# Antibody variants against an ASCH domain-containing protein

Our target is an ASCH domain-containing protein from Bacteroidales: MVTIRESDKIIFVNIKNSYEALRNNDRSNPLYRDSVYNCTIKYWRIANEKASAATHILGCYKGKVIEVVRIKSVSSVPSGEYAGRKIFEGIEERQSPYMGLDIRELFDRLANFNTKYWNF

Our starting antibody Fv, with heavy (H:) and light (L:) chains each numbered sequentially: VH: EVQLVQSGAEVKKPGESLKISCKGSGYRFTNYSIAWVRQMPGKGLEWMGMIYPGDSVTRYSPSFQGQVTISADKSITTAYLQWSSLKASDTAMYYCARHGLRGRYGLAYWGQGTLVTVSS VL: DIVMTQTPLSSPVTLGQPASISCRSSQSVLYDNGDNYLSWLQQRPGQPPRLLIYKASTRASGVPDRFSGSGAGTDFTLKISRVEAEDVGVYYCMQNLKLPYTFGGGTKVEIK

A model of the two together, with the target as the first chain:
Amino acid sequence: MVTIRESDKIIFVNIKNSYEALRNNDRSNPLYRDSVYNCTIKYWRIANEKASAATHILGCYKGKVIEVVRIKSVSSVPSGEYAGRKIFEGIEERQSPYMGLDIRELFDRLANFNTKYWNF
Amino acid sequence: EVQLVQSGAEVKKPGESLKISCKGSGYRFTNYSIAWVRQMPGKGLEWMGMIYPGDSVTRYSPSFQGQVTISADKSITTAYLQWSSLKASDTAMYYCARHGLRGRYGLAYWGQGTLVTVSS
Amino acid sequence: DIVMTQTPLSSPVTLGQPASISCRSSQSVLYDNGDNYLSWLQQRPGQPPRLLIYKASTRASGVPDRFSGSGAGTDFTLKISRVEAEDVGVYYCMQNLKLPYTFGGGTKVEIK
């Protein structure tokens, strides 16, 4: 099993609904995003303290990491439907040892989660 | 090393409130769920519920839902079990236990127990 | 809820002889990642429980190799190959696949 580095402060996000919209090419779905990267980085209700401290945001589907983003900047949506939610811009790390990580091995409760945190 | 240190034994009367504590050390408190386990005199173990301090989400066994409150204060790495109104049937040993590494190890670390005696 | 049923309730054993404890779950505890979310705990007299076995068959750190776990799905066994005096106590199986997590009723191992 992959060991998470102690210096990595991880936000795990559940991208099931946006990712299924992407896979089905369901552009009319309000959760549609045009890439797994965009499914992963936006739009999340995450406290400012955690958002600013996070080093990685990882997109999870069916309990497994399918996207790894090393965070470079964090911003908040200024107005509209997603006002106050966070966007985590960064670098995709498709060769990351975190790809394929089964987060059911980290957390005791996962049903219908939105976000989970590690090393905070 | 991982340690869970519980508050001392309690002798109470029916109707009184009580809050017992479990202080964790030697690990990143926010990464692991803390469970509470009841053992009535001469009886087996009962999983009461747990808290994940990383997001403060609690889950209760149906048998204990509404009977107790589980909470945590991450600033002092302490989990709590509390009753608003004790009954004689609450007389038991109460253990805190940390779920093991990687979510699948069950209850790897245990506190020493807190004996609660409720009698007129 | 997943009901965990242990047999026997009591296991008096001659020192140095084997002991075997059965645990049956009302639903499979095998998860789709290939692991059985089944553990065994030991509670010596007057002490808190101690983890012996996790994932059905993996010994926890510091647990002697005379303890072994086996089984999959719904049927599990804990074996003690040669019971020692310090093995006296109550043994519990536990599942942590589905909430609420549940324990078996316990098996008391004692020296005859």
């Amino acid at each position: 099993m992959v060991t998470i580095r102690e210096s990595d402060k991880i936000i795990f996000v559940n991208i099931k609904n946006s990712y299924e919209a992407l896979r089905n090419n369901d552009r009319s779905n309000p959760l549609y995003r045009d890439s797994v990267y965009n499914c992963t980085i936006k739009y999340w209700r995450i406290a400012n303290e955690k958002a600013s401290a996070a080093t990685h945001i990882l997109g999870c589907y069916k309990g497994k990491v399918i996207e790894v983003v090393r965070i470079k900047s964090v911003s908040s949506v200024p107005s509209g439907e997603y006002a106050g939610r966070k966007i985590f811009e960064g670098i995709e790390e498709r060769q990351s040892p975190y790809m394929g990580l089964d987060i059911r091995e980290l957390f005791d409760r996962l049903a219908n989660f939105n976000t989970k945190y590690w090393n905070f | 090393e991982v340690q869970l240190v519980q508050s001392g034994a309690e002798v109470k009367k029916p109707g009184e409130s009580l809050k017992i504590s479990c202080k964790g050390s030697g690990y990143r408190f926010t990464n692991y769920s803390i469970a509470w386990v009841r053992q009535m005199p001469g009886k087996g173990l009962e999983w009461m519920g747990m808290i994940y301090p990383g997001d403060s989400v609690t889950r209760y066994s149906p048998s204990f839902q509404g009977q107790v409150t589980i909470s945590a204060d991450k600033s002092i790495t302490t989990a709590y079990l509390q009753w608003s109104s004790l009954k004689a049937s609450d007389t038991a040993m109460y253990y805190c236990a940390r779920h093991g590494l990687r979510g699948r190890y069950g209850l790897a670390y245990w506190g020493q127990g807190t004996l609660v005696t409720v009698s007129s | 809820d997943i009901v965990m049923t242990q047999t026997p309730l009591s296991s008096p054993v001659t020192l140095g002889q084997p002991a075997s404890i059965s645990c049956r779950s009302s639903q499979s505890v095998l998860y789709d990642n290939g692991d059985n979310y089944l553990s065994w705990l030991q509670q010596r007299p007057g002490q808190p429980p101690r983890l012996l076995i996790y994932k059905a068959s993996t010994r926890a750190s510091g647990v002697p190799d005379r303890f072994s776990g086996s089984g999959a799905g719904t049927d599990f066994t804990l074996k003690i190959s040669r019971v020692e005096a310090e093995d006296v106590g109550v043994y519990y199986c536990m599942q942590n696949l589905k909430l609420p997590y549940t324990f078996g009723g316990g098996t008391k191992v004692e020296i005859k």

Every structure and binding effect here is computed and would need confirming by experiment.

## D to P at position H:55

Placing D to P at position H:55 in the starting design shifts predicted binding very unfavorably. H:D55 forms a salt bridge with target K116, and with proline no reliable pose emerges. Proline removes the charge and restricts the CDR-H2 backbone, and either could matter. The start remains our running best.

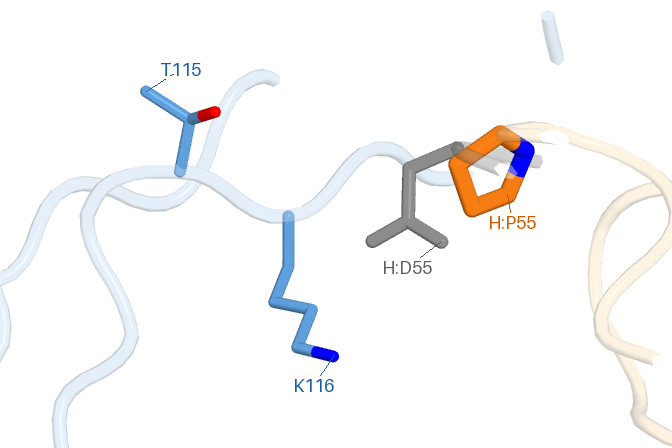
D to P at position H:55 beside target T115 and K116, with the old side chain gray, the new one orange and target residues blue. Only one of the repeated predictions is pictured each time, with dashes for its possible hydrogen bonds; the text follows the consensus of the predictions, so the two can differ.

## N to D at position H:31, G to Y at position H:103

Should the binder carry N to D at position H:31 and G to Y at position H:103, its predicted affinity falls steeply. H:N31 rests against target W118 and hydrogen-bonds to N119, while H:G103 pairs backbone to backbone with target E105. The variant's placement is uncertain, so we cannot say which contact fails.

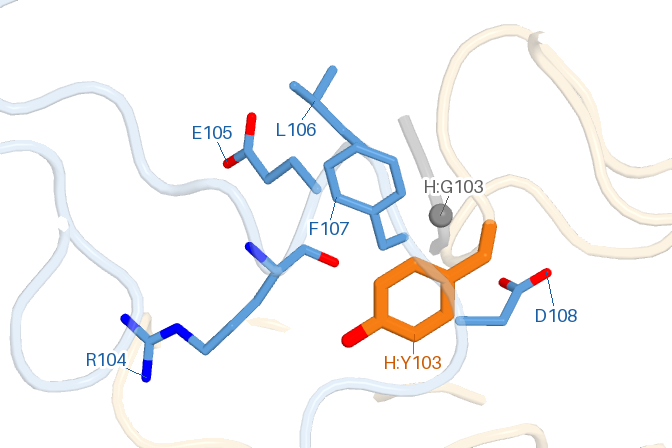
G to Y at position H:103, overlaid on the earlier pose, with target R104 through D108.

## N to F at position H:31, G to E at position H:103

We would expect the variant with N to F at position H:31 and G to E at position H:103 to bind far more weakly than the running best. It finds no convincing pose. Phenylalanine cannot reproduce asparagine's side-chain hydrogen bonds to target N119, and glutamate may bring bulk and like charge too near target E105.

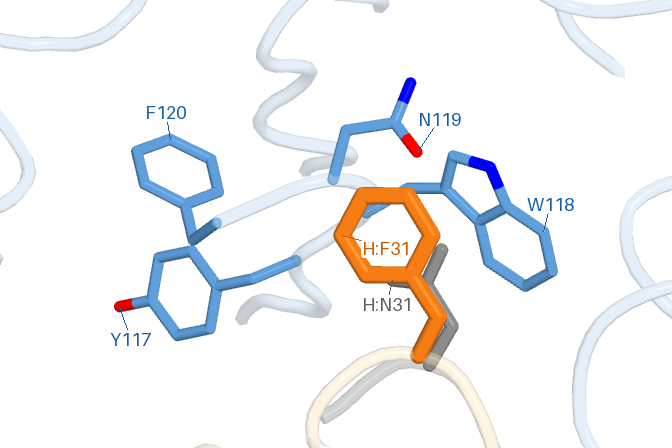
N to F at position H:31, overlaid on the earlier pose, with target Y117 through F120.

## N to P at position H:31, Y to H at position L:31

For N to P at position H:31 with Y to H at position L:31, the computed verdict is strongly detrimental. Proline lacks the amide that engages target N119, and histidine offers less surface where L:Y31 leans on target R104. Without a trustworthy structure, both explanations remain inferences.

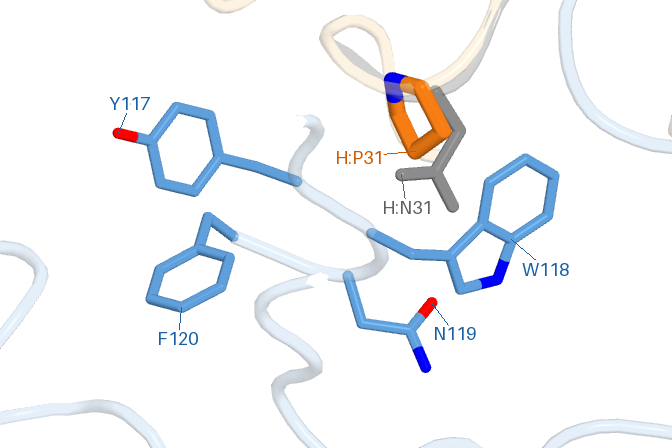
N to P at position H:31, overlaid on the earlier pose, with target Y117 through F120.

## Y to V at position H:52, Y to A at position L:31

Modeling suggests that with Y to V at position H:52 and Y to A at position L:31, the binder loses affinity. H:Y52 lies against target F107 and hydrogen-bonds to the backbone of target Y117, while L:Y31 contacts target R104. The new contacts are unresolved, but these shorter side chains probably cannot reach as far.

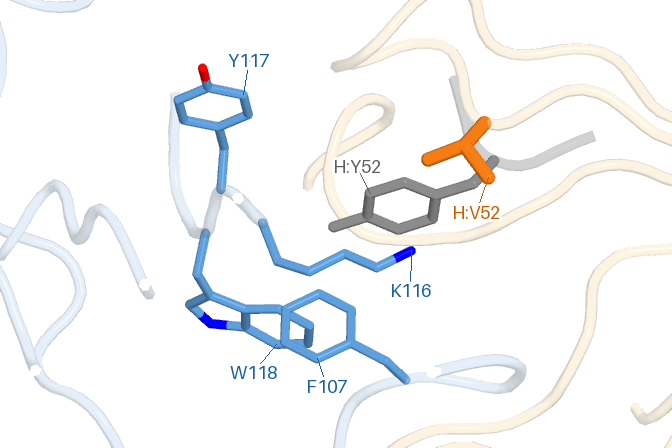
Y to V at position H:52, with target F107, K116, Y117 and W118.

## V to D at position H:57, R to S at position H:104

The predicted binding change for V to D at position H:57 with R to S at position H:104 is an increase. H:V57 only grazes target R109, whereas H:D57 forms a salt bridge with target K116. Position H:104 brushes target E105 before and after. The salt bridge is a tempting explanation, but the replacements arrive together. We carry both into the new running best.

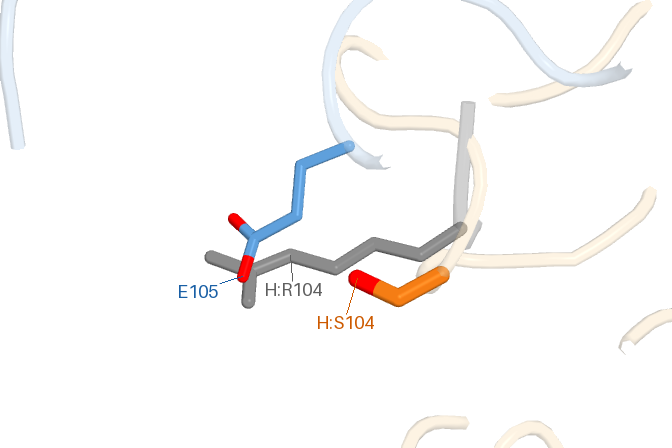
R to S at position H:104, with target E105.

## S to R at position H:33, M to F at position H:50

Placed in the running best, S to R at position H:33 and M to F at position H:50 shift predicted binding sharply for the worse. Both original residues meet target D108, serine through a hydrogen bond and methionine through packing. No dependable pose results, perhaps because the larger side chains crowd that aspartate.

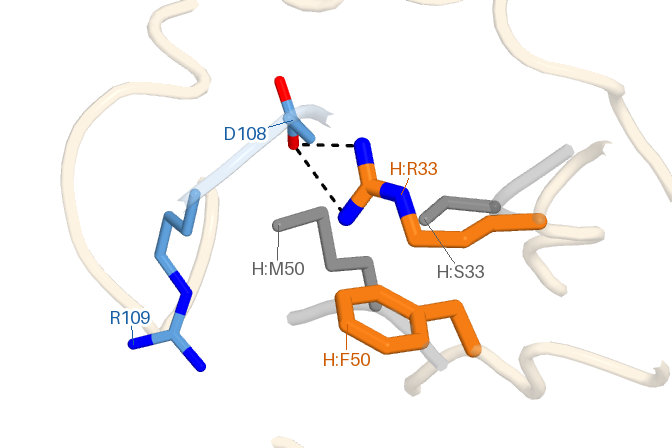
S to R at position H:33 and M to F at position H:50, with target D108 and R109.

## R to H at position H:28, Y to R at position L:37

If the binder carries R to H at position H:28 and Y to R at position L:37, its modeled affinity drops greatly. H:R28 forms a salt bridge with target E6 and also packs against and hydrogen-bonds to target N119. L:Y37 merely skims target R104 and E105. The variant's pose is unclear, though a shorter, mostly neutral histidine would likely give up the salt bridge.

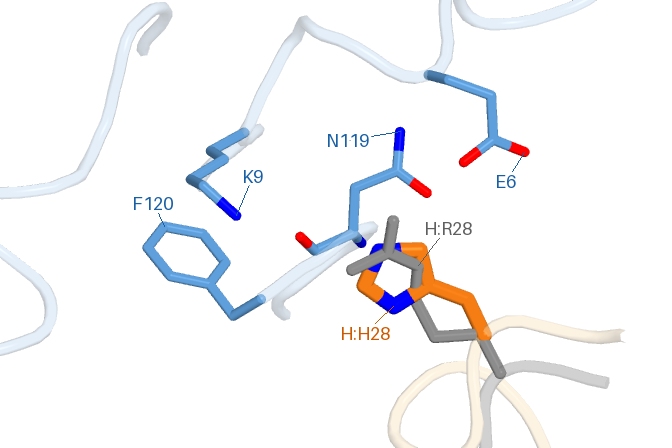
R to H at position H:28, with target E6, K9, N119 and F120.

## M to E at position H:50

We would expect M to E at position H:50 to make the running best bind much more weakly. H:M50 sits against target D108, and the glutamate variant cannot be placed reliably. This replacement acts alone, and repulsion between two closely held carboxylates is a reasonable reading.

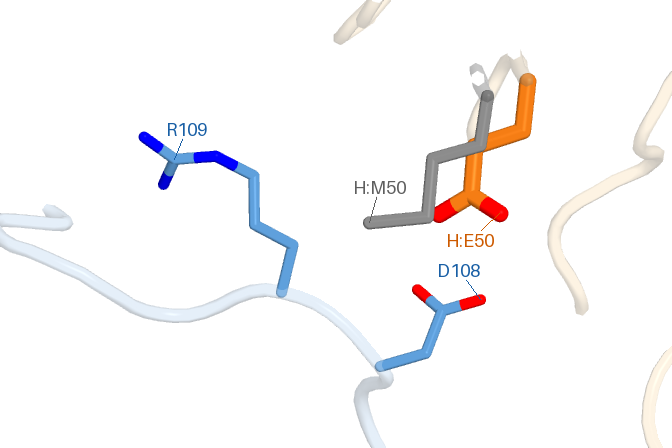
M to E at position H:50, with target D108 and R109.

## S to Y at position H:104

On S to Y at position H:104, the computed verdict is detrimental. Serine makes only glancing contact with target E105, and tyrosine yields no settled pose. The contacts do not explain the loss, although a bulky ring might disturb CDR-H3. We keep serine.

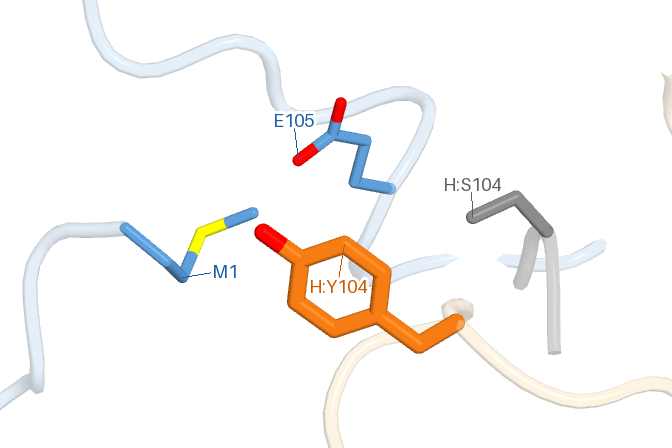
S to Y at position H:104, with target M1 and E105.

## L to E at position H:101, Y to T at position L:101

With L to E at position H:101 and Y to T at position L:101, modeling suggests the binder gains affinity. Position H:101 hardly meets target E105 either way. L:Y101 hydrogen-bonds to the backbone of target D108, whereas L:T101 bonds to target R109. Meanwhile, H:Y52 moves its hydrogen bond from the backbone of target Y117 to that of D108. This rearrangement may help, but neither replacement is isolated. Both join the running best.

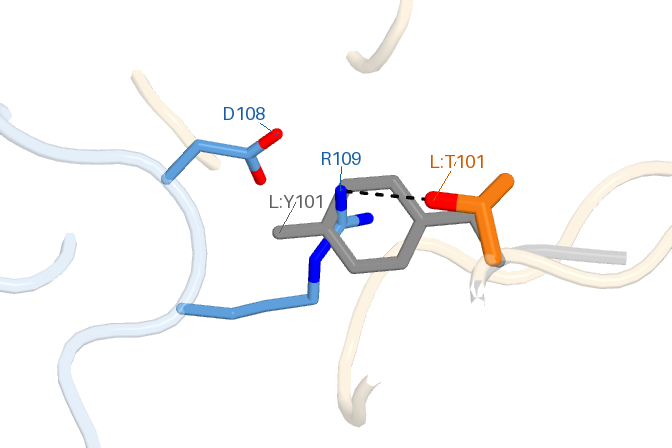
Y to T at position L:101, with target D108 and R109.

## R to H at position H:28, D to A at position H:57

For R to H at position H:28 with D to A at position H:57, the predicted binding change is a large decrease. H:H28 still touches target N119 but loses the hydrogen bond there and the salt bridge to target E6. H:A57 lets go of target K116. The binder shifts, shedding CDR-H2 contacts with target K50, K116 and Y117, plausibly because two charged anchors vanish at once.

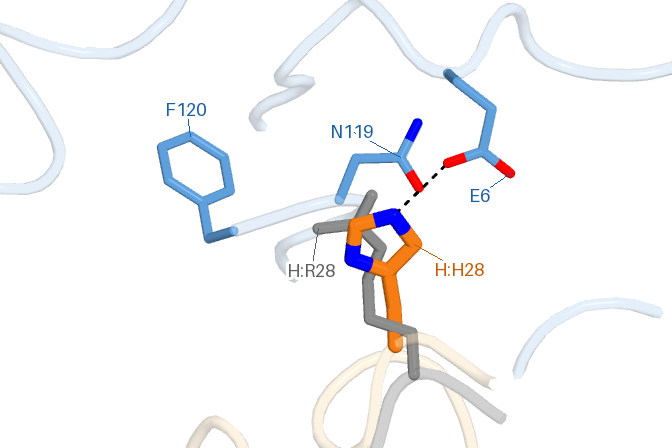
R to H at position H:28, with target E6, N119 and F120.

## G to V at position H:54, R to Y at position H:102

Putting G to V at position H:54 and R to Y at position H:102 into the running best shifts computed binding very unfavorably. H:V54 keeps the backbone hydrogen bond to target K50 and adds packing against target Y117. H:Y102 keeps contact with target M1 and E105, adding a backbone hydrogen bond to the latter. The cost may lie nearby: H:Y52 gains a hydrogen bond to target D108, but it and H:D55 lose contacts with target K116, and L:Y37 loses its bond to target E105.

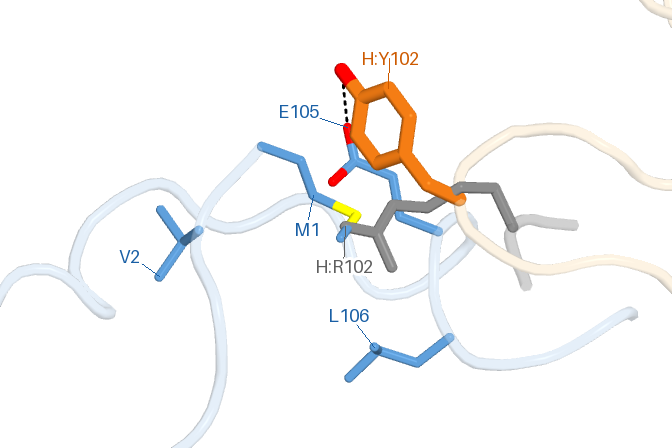
R to Y at position H:102, with target M1, V2, E105 and L106.

## R to N at position H:28

Should the binder carry R to N at position H:28, its predicted affinity falls sharply. Here we isolate the arginine that engages target E6 and N119, and without it no credible pose appears. Asparagine can hydrogen-bond, but presumably lacks the reach and positive charge this site prefers.

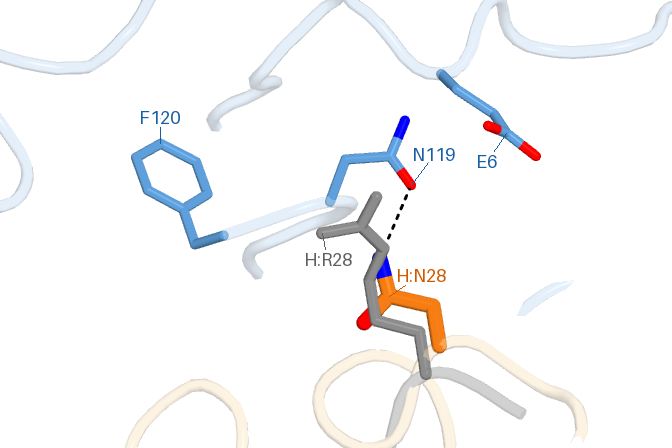
R to N at position H:28, with target E6, N119 and F120.

## T to I at position H:30, R to K at position H:102

We would expect the variant with T to I at position H:30 and R to K at position H:102 to bind far more weakly than the running best. Isoleucine turns a faint touch on target F120 into real packing, while lysine keeps target M1 but loses E105. The pose moves, separating H:R28 from target E6 and L:L99 from target R109. Those losses may outweigh the added packing.

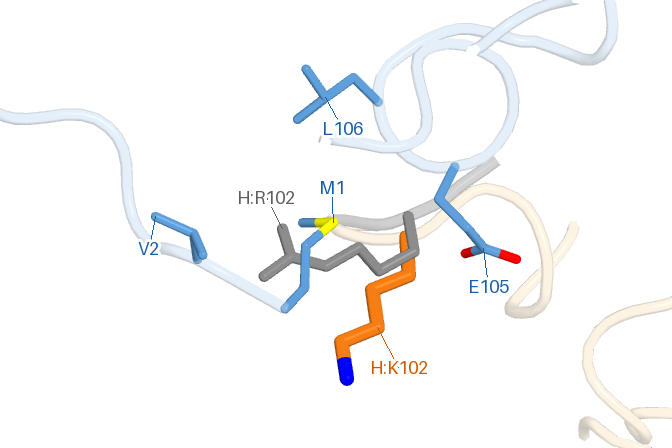
R to K at position H:102, with target M1, V2, E105 and L106.

## H to R at position H:99

For H to R at position H:99, the computed verdict is beneficial. Histidine simply rests against target D108. Arginine forms a salt bridge with it, hydrogen-bonds to the backbones of target E105 and L106, and packs against L106. Its length and charge seem to suit this acidic loop, even though H:S104 loses a hydrogen bond to target E105. This variant becomes the running best.

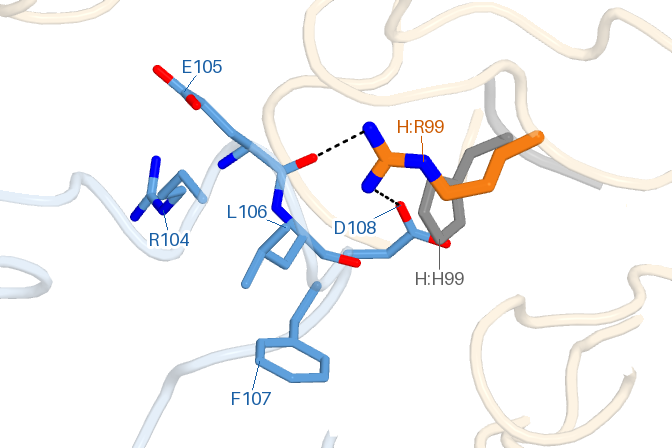
H to R at position H:99, with target R104 through D108.

## R to D at position H:102

Modeling suggests that with R to D at position H:102, the binder roughly retains its affinity. H:R102 contacts target M1, I4 and L106, hydrogen-bonds to the V2 backbone and forms a salt bridge with E105. Aspartate keeps only the M1 packing and puts like charge near E105. L:Y37 gains packing against target E105, while L:Y31 loses it against target D102. These contacts do not readily explain such tolerance. The running best keeps arginine.

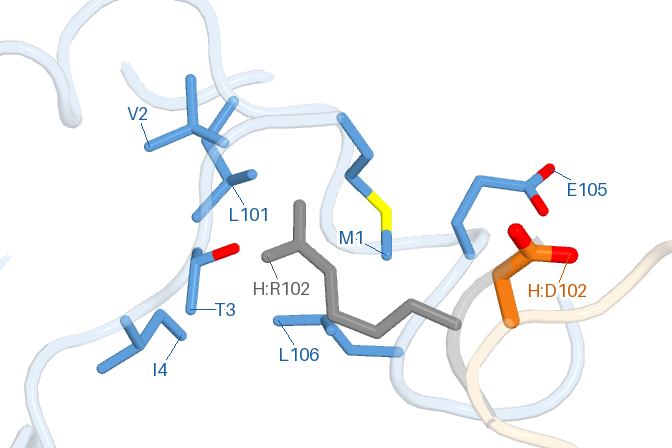
R to D at position H:102, with target M1 through I4, L101, E105 and L106.

## The resulting design

Our overall best carries V to D at position H:57, H to R at position H:99, L to E at position H:101, R to S at position H:104 and Y to T at position L:101. It is predicted to bind far better than the start, with moderate confidence in the modeled interface.

Its sequence: VH: EVQLVQSGAEVKKPGESLKISCKGSGYRFTNYSIAWVRQMPGKGLEWMGMIYPGDSDTRYSPSFQGQVTISADKSITTAYLQWSSLKASDTAMYYCARRGERGSYGLAYWGQGTLVTVSS VL: DIVMTQTPLSSPVTLGQPASISCRSSQSVLYDNGDNYLSWLQQRPGQPPRLLIYKASTRASGVPDRFSGSGAGTDFTLKISRVEAEDVGVYYCMQNLKLPTTFGGGTKVEIK

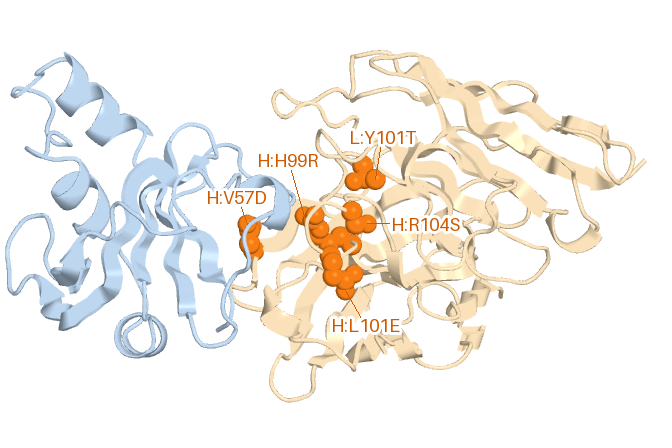
The whole final complex, with the target pale blue, the binder pale orange and side chains that differ from the start as orange spheres.

## What this target wants from a binder

First, the predictions favor well-placed complementary charges. Single replacements support arginine at H:99, facing target D108, and at H:28, facing target E6 and N119. Aspartate at H:57, facing target K116, also looks useful, although that evidence comes from paired replacements, as does the case for H:E101 and L:T101.

Second, they favor keeping the surrounding fit: small polar H:S33 and neutral H:M50 around target D108, the amide of H:N31 at target W118 and N119, and aromatic H:Y52 and L:Y31 against target F107 and R104, respectively. Of these, only H:50 is varied alone.

Finally, they disfavor glutamate at H:50, proline at H:55, tyrosine at H:104 and shorter, neutral residues at H:28. Variants that enlarge H:G54 or H:G103, or put isoleucine at H:30, also fare badly, though each carries a second replacement. And a richly connected side chain is not necessarily essential: H:R102 touches much of the site, yet reversing its charge leaves predicted binding about the same.